# Reading a Helical Binder Against a Plasmodium PIR Protein

A lone tryptophan stands out in this site on a PIR superfamily protein from the malaria parasite *Plasmodium ovale wallikeri*. Around it lie tyrosines, leucines and a methionine, with charged residues toward the edges. The binder is a 64-residue minibinder built from three helices. Every structure and every binding effect described here comes from computation, not from an experiment.

Target sequence: MPGESSQALEGSPQFNQCDKIIVSKTDEVKEVCKKYLKYLDNSYTIWNEVKNGYDICILMNYWIYATLTGIYGSEKTSDNIDIAFSNFQLVWDNLVIDSIKRQFYERCKPNYEMFRHKD

Starting binder: MKTIEELEEEIKKLLKEAMGSSGNISEELVEKLGKLVQELMEQVDNPKEFMKLLAKIDNDVKED

## The site and the starting binder

The tryptophan is the target's Trp63. In the starting model, the binder's helix 2 reaches it through Val37, Gln38 and Met41, while Val30 lies among the target's Tyr62, Tyr65 and Phe115. On helix 3, Phe50 and Leu54 meet the target's Met60. Each trial below changes the current lead, and since every trial combines substitutions, no single one can be given sole credit or blame.

## Helix 2 and the aromatic patch

Trial 1 is V37D/F50S. It scores far below the starting design, which stays the current lead. Val37 had touched the target's Leu59 and Trp63, and Phe50 its Tyr39 and Met60; the new model places neither replacement reliably. A likely reason is that Asp37 brings a charge to a largely hydrophobic surface.

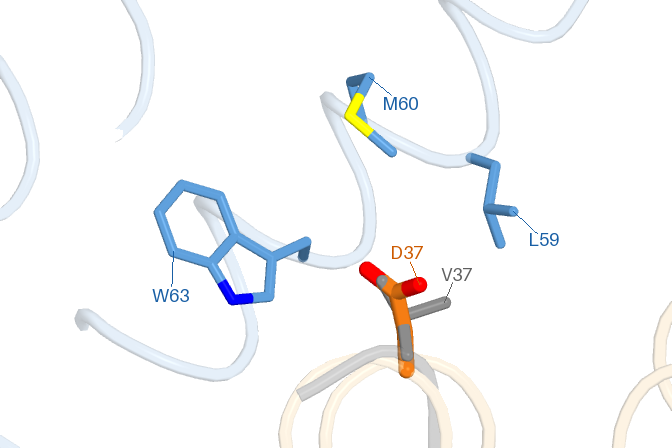
Close-up of V37D, with the old side chain in gray, the new one in orange and the target's Leu59, Met60 and Trp63 in blue. Only one of the repeated predictions is pictured each time, with dashes for its possible hydrogen bonds; the text counts only contacts that most of the models share.

Trial 2 is V30Y/F50L/K52E. Predicted binding is weaker, and the lead is unchanged. Tyr30 keeps Val30's contacts with the target's Tyr62, Tyr65 and Phe115, and Glu52 still meets Ile46, as Lys52 did. Leu50, however, keeps Tyr39 but loses Met60, perhaps because it is smaller than phenylalanine. Nearby, the binder's Pro47 gains contact with the target's Lys38.

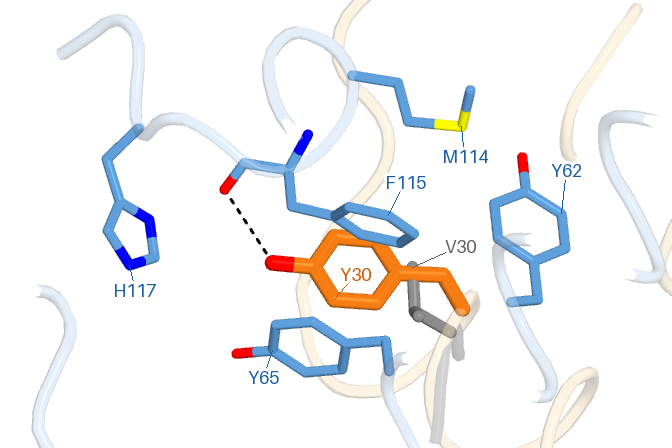
Close-up of V30Y beside the target's Tyr62, Tyr65, Met114, Phe115 and His117.

Trial 3 is V30I/L33W. It scores far below the lead, which is retained. Ile30 keeps the target's Tyr65 and Phe115 but loses Tyr62. Trp33 holds Tyr62 and adds Leu59, yet the binder's Glu31 loses Tyr65 and Val37 loses Leu59. The bulk of tryptophan may disturb its neighbors, though Leu54 does gain contact with Leu59.

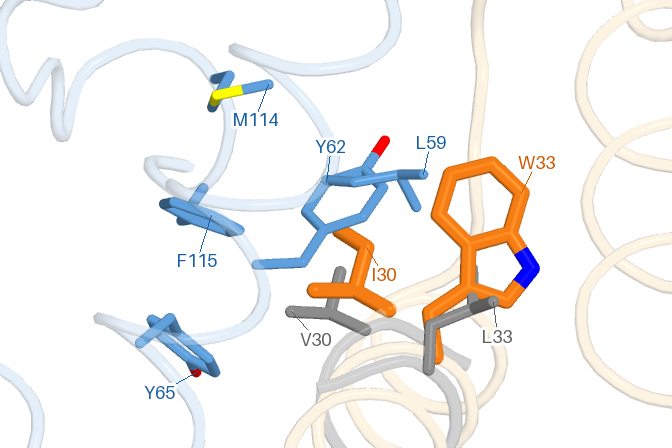
Close-up of V30I and L33W beside the target's Leu59, Tyr62, Tyr65, Met114 and Phe115.

Trial 4 is E27D/M41R. Predicted binding is far weaker, so the lead stands. Glu27 had paired with the target's Lys76 and hydrogen-bonded to Tyr65, while Met41 sat among Lys35, Tyr39, Met60 and Trp63. Neither new side chain has a dependable position. Arg41 would bring a positive charge toward the target's own Lys35, a plausible source of repulsion.

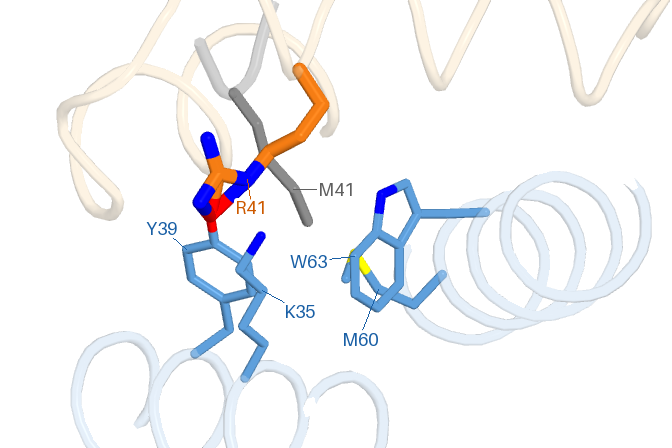
Close-up of M41R beside the target's Lys35, Tyr39, Met60 and Trp63.

## Leu54 and the hydrophobic middle

Trial 5 is V30L/L54H. It scores far below the lead, which does not change. Leu54 had touched the target's Ile56 and Met60, and Val30 its aromatic patch; the model settles on no reliable arrangement for the replacements. Histidine's polarity probably suits the Ile56 and Met60 surroundings poorly.

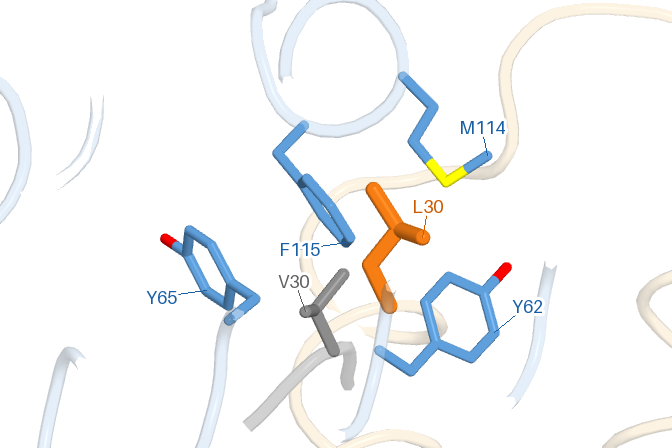
Close-up of V30L beside the target's Tyr62, Tyr65, Met114 and Phe115.

Trial 6 is V30S/M41R/L54F. Again the score falls far below the lead, which carries on. Phe54 stays hydrophobic, but Ser30 and Arg41 put polar and charged groups where Val30 and Met41 had met largely hydrophobic or aromatic residues. That mismatch may explain the uncertain placement of the binder.

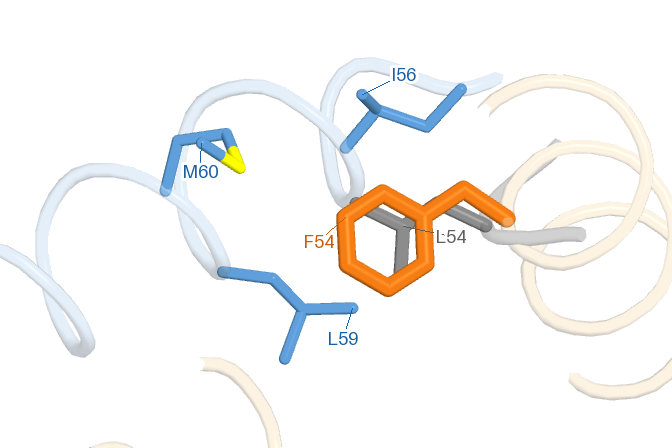
Close-up of L54F, laid onto the earlier design's pose, beside the target's Ile56, Leu59 and Met60.

Trial 7 is V30I/P47Y/L54T. Predicted binding is far weaker, and the lead holds. Pro47 had met the target's Tyr39 and Asn42, but the new model cannot place Tyr47, Ile30 or Thr54 with any certainty. Thr54 is smaller and more polar than leucine, which may weaken the contact with Ile56 and Met60.

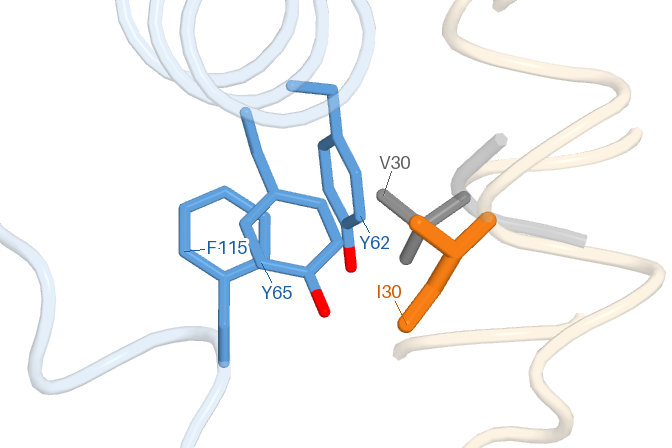
Close-up of V30I beside the target's Tyr62, Tyr65 and Phe115.

Trial 8 is E31D/M51S/L54E. It scores far below the lead, which remains in place. The binder shifts on the target. Asp31 loses Glu31's salt bridge with Lys76 and only grazes Ala66 and Thr69; Ser51 gives up Tyr39, Ser43 and Met60 for a slight touch on Ile46; Glu54 finds no lasting partner. Pro47, Phe50 and Lys52 also lose contacts, while Leu33 gains Leu59. A charge at position 54 is a likely burden.

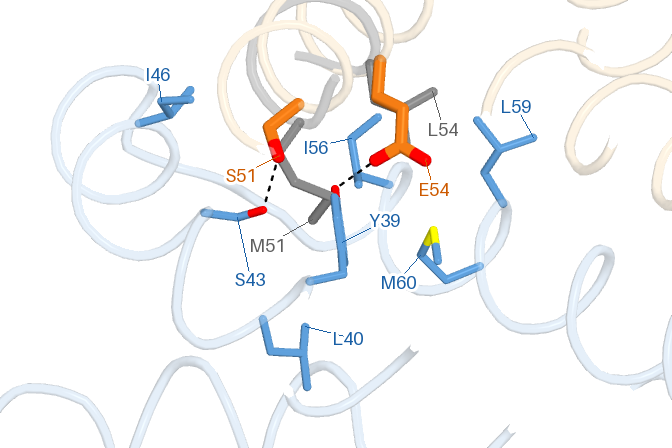
Close-up of M51S and L54E beside the target's Tyr39, Leu40, Ser43, Ile46, Ile56, Leu59 and Met60.

## The charged edges

Trial 9 is E31V/K52R. It scores above the lead and becomes the new one. Val31 keeps the target's Tyr65 but gives up the salt bridge with Lys76, which Glu27 still holds. Arg52 keeps Ile46 and adds a salt bridge with Glu49, and the unchanged Lys62 now pairs with Asp55. These new pairings of opposite charge may account for the gain.

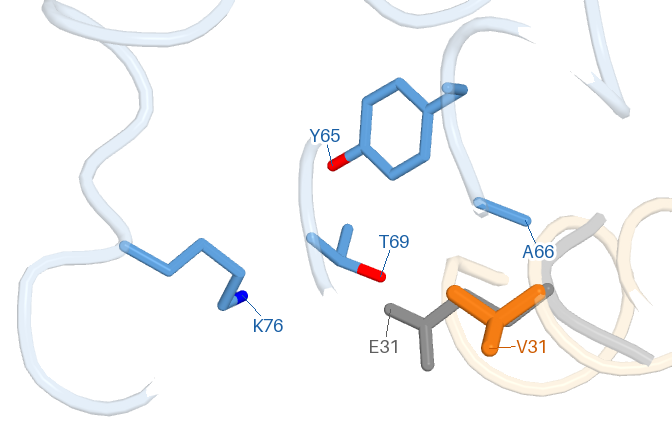
Close-up of E31V beside the target's Tyr65, Ala66, Thr69 and Lys76.

Trial 10 is N46K/P47V/F50M, built on that new lead. Predicted binding is far weaker, so the lead is kept. Asn46 had no steady partner, whereas Pro47 met the target's Tyr39 and Asn42, and Phe50 met Tyr39 and Met60. None of the three replacements is placed reliably. Met50 lacks the aromatic ring that had faced Tyr39, which may matter.

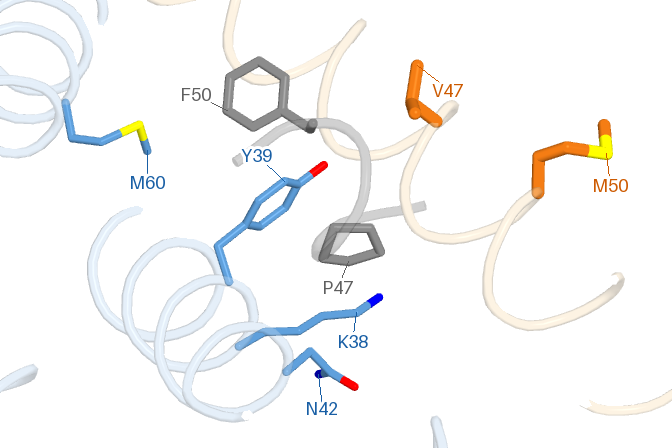
Close-up of P47V and F50M, laid onto the earlier design's pose, beside the target's Lys38, Tyr39, Asn42 and Met60.

Trial 11 is A55S/K62M. It scores level with the lead, which is not replaced. Ser55 swaps Ala55's contact with the target's Val50 for light touches on Glu49, Val50 and Ile56. Met62 loses the salt bridge with Asp55 but meets Gly53, and Pro47 gains Lys38. The new contacts may roughly offset the lost charge pair.

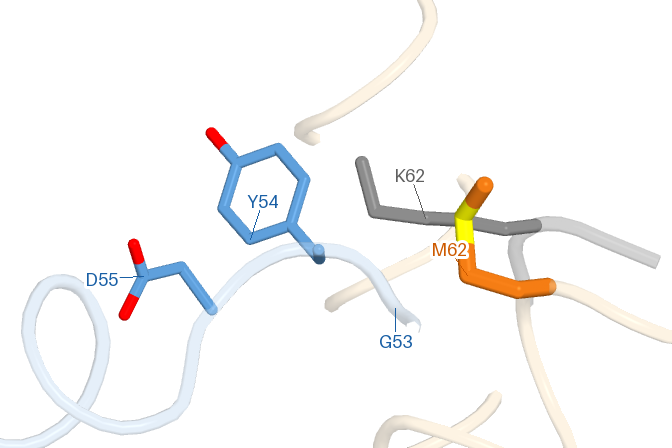
Close-up of K62M beside the target's Gly53, Tyr54 and Asp55.

Trial 12 is L33P/K48E/L54K. It scores far below the lead, which persists. Leu33 had touched the target's Tyr62, Lys48 had hydrogen-bonded to Thr45 and met Ile46, and Leu54 had met Ile56 and Met60. The model supports no clear position for their replacements. Lys54 would set a charge against hydrophobic side chains, a probable penalty.

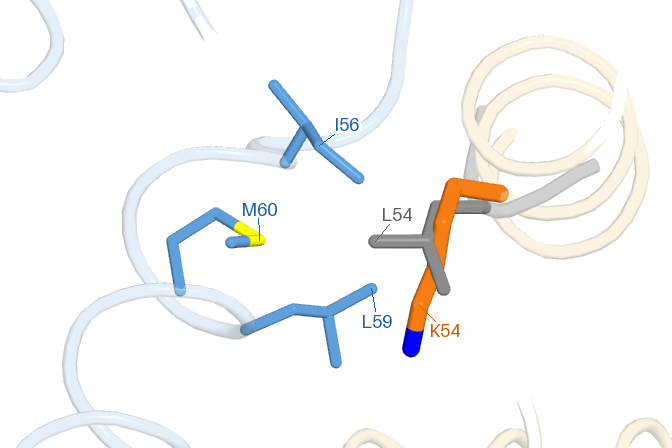
Close-up of L54K beside the target's Ile56, Leu59 and Met60.

## The target's loop around Cys57

Trial 13 is V30A/L33I/D58E. It scores above the lead and takes its place. Ala30 and Ile33 preserve the earlier contacts at their positions. Asp58 had sat close to the target's Asp55, a like charge; Glu58 instead hydrogen-bonds to the backbone of Cys57, Ile58 and Leu59. Leaving that like charge and gaining these bonds plausibly helps. Elsewhere, the binder's Leu15 gains Tyr62, Val31 gains Thr69 and Asn24 bonds to Lys118's backbone, while Glu27 loses its hydrogen bond to Tyr65, Met51 loses Tyr39 and Leu54 loses Ile56.

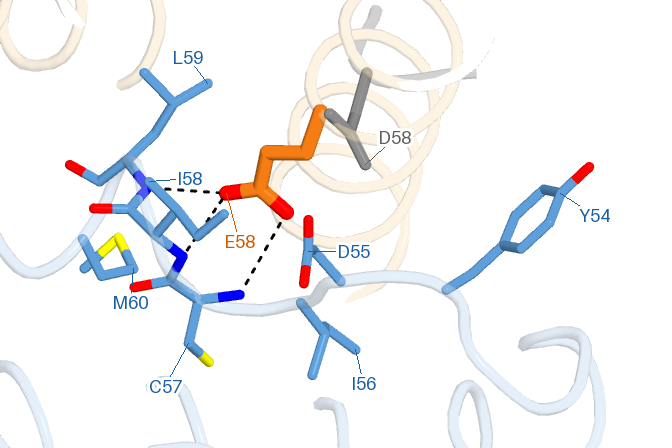
Close-up of D58E beside the target's Tyr54, Asp55, Ile56, Cys57, Ile58, Leu59 and Met60.

Trial 14 is M19L/G34A/E58R. Predicted binding is far weaker, leaving the lead in place. Leu19 grazes the target's Ile58 much as Met19 did, and Ala34 meets Tyr62 and Ala66 more firmly than Gly34. Arg58, however, turns to Asp55 and loses Glu58's backbone hydrogen bonds, a loss its opposite charge may not repay. Ile11, Leu15 and Asn24 lose contacts too, although Met51 regains Tyr39.

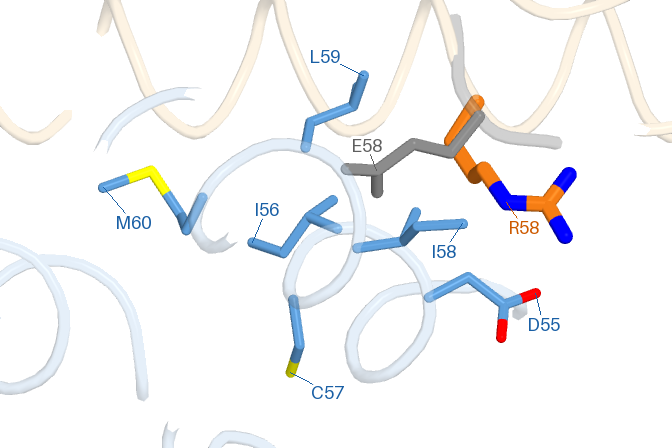
Close-up of E58R beside the target's Asp55, Ile56, Cys57, Ile58, Leu59 and Met60.

Trial 15 is L15A/N24K/E27K. It scores below the lead, which stays. Ala15 keeps only a faint touch on the target's Leu59 and loses Tyr62. Lys24 trades Lys118 for His117, and Lys27 trades its salt bridge with Lys76 for contact with Tyr65. Replacing an attractive charge with a like one near Lys76 is a reasonable explanation. Several contacts shift elsewhere, including the loss of Glu58's bond to Cys57's backbone.

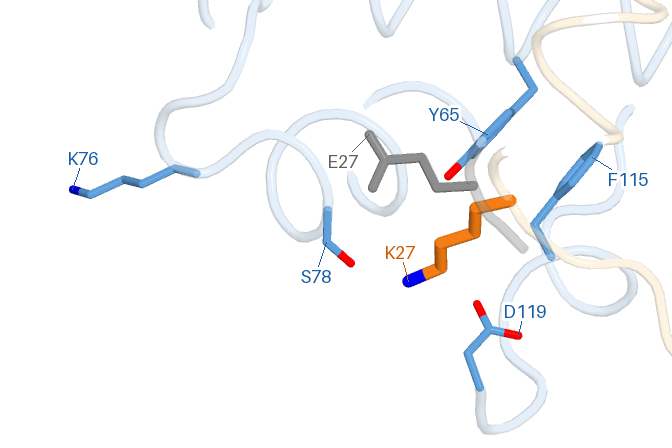
Close-up of E27K beside the target's Tyr65, Lys76, Ser78, Phe115 and Asp119.

## Gly34, Phe50 and Leu54

Trial 16 is G34V/I57M. It scores far below the lead, which is unchanged. Gly34 had lightly touched the target's Tyr62, Trp63 and Ala66, and Ile57 had met Leu59; neither replacement is placed dependably. Val34's extra size may be hard to fit so close to the target.

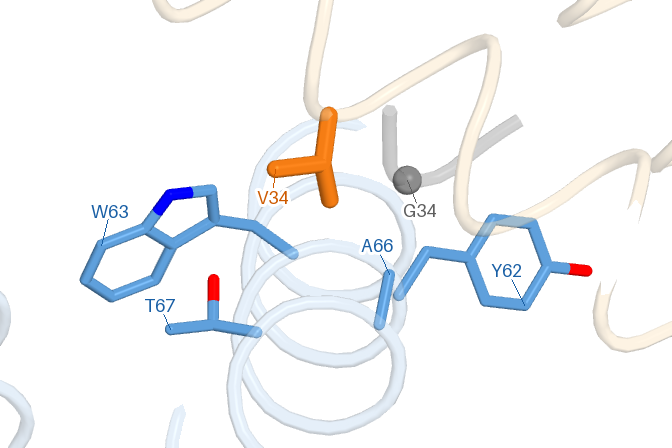
Close-up of G34V beside the target's Tyr62, Trp63, Ala66 and Thr67.

Trial 17 is F50W/L54W. Predicted binding is far weaker, and the lead survives. Trp50 keeps the target's Tyr39, and Trp54 touches Ile56 and Leu59, but both lose Met60. Met51 also leaves Met60 for Ile46 and Ile56, and Glu58 loses its bonds to the backbone of Cys57 and Ile58. Two larger side chains may crowd this surface.

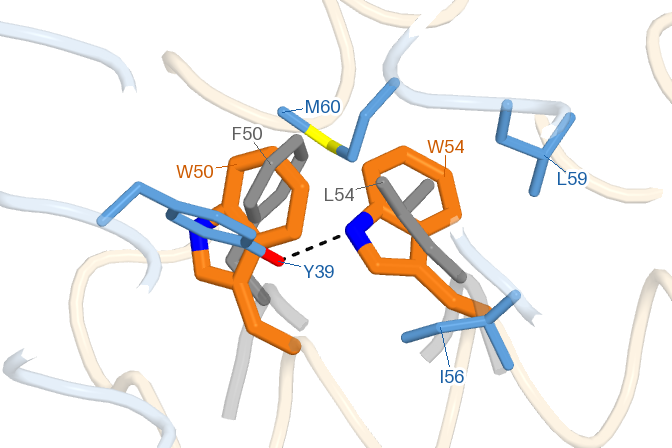
Close-up of L54W and F50W beside the target's Tyr39, Ile56, Leu59 and Met60.

The overall best is therefore the design from trial 13, which also carries E31V/K52R from trial 9. It scores far above the starting binder.

Final binder: MKTIEELEEEIKKLLKEAMGSSGNISEELAVKIGKLVQELMEQVDNPKEFMRLLAKIENDVKED

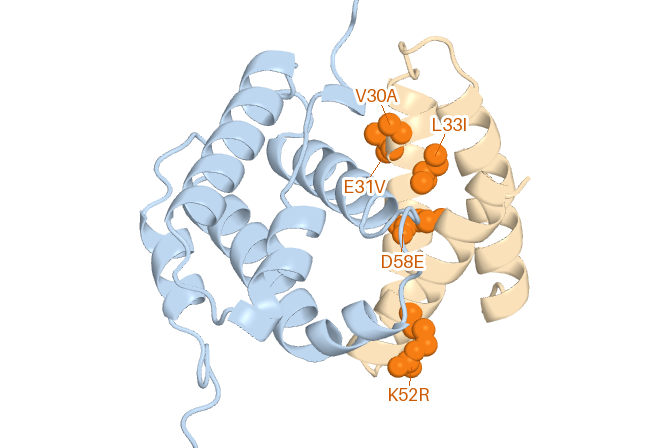
The whole final complex, with the target in pale blue, the binder in pale orange and the side chains that differ from the start as orange spheres.

## What this target wants from a binder

The predictions favor a hydrophobic center with well-placed charges around it. On helix 2, Val37 and Met41 serve the surface around the target's Trp63; the aspartate and arginine tried there came with large losses. Position 30 needs more caution: alanine is part of the best design, while serine, tyrosine, isoleucine and leucine all appeared in weaker combinations. At position 33, leucine or isoleucine suits Tyr62 better than the tryptophan or proline combinations did.

On helix 3, the predictions favor keeping Phe50 and Leu54 near Met60. Every replacement tried at either position, whether smaller, larger, polar or charged, belonged to a losing set, though its own share is unknown. Gly34 is also best left small, with the same doubt.

At the edges, charge should complement the target: Glu27 toward Lys76, Arg52 toward Glu49, and Glu58 bonding to the backbone around Cys57. Lys62's pairing with Asp55 looks less essential, since K62M came with no clear change. The main things to avoid are charges facing Ile56, Leu59 and Met60, a positive charge near Lys76, and extra bulk where the helices already sit close. These are computed preferences, and only experiments can show whether the binder truly binds.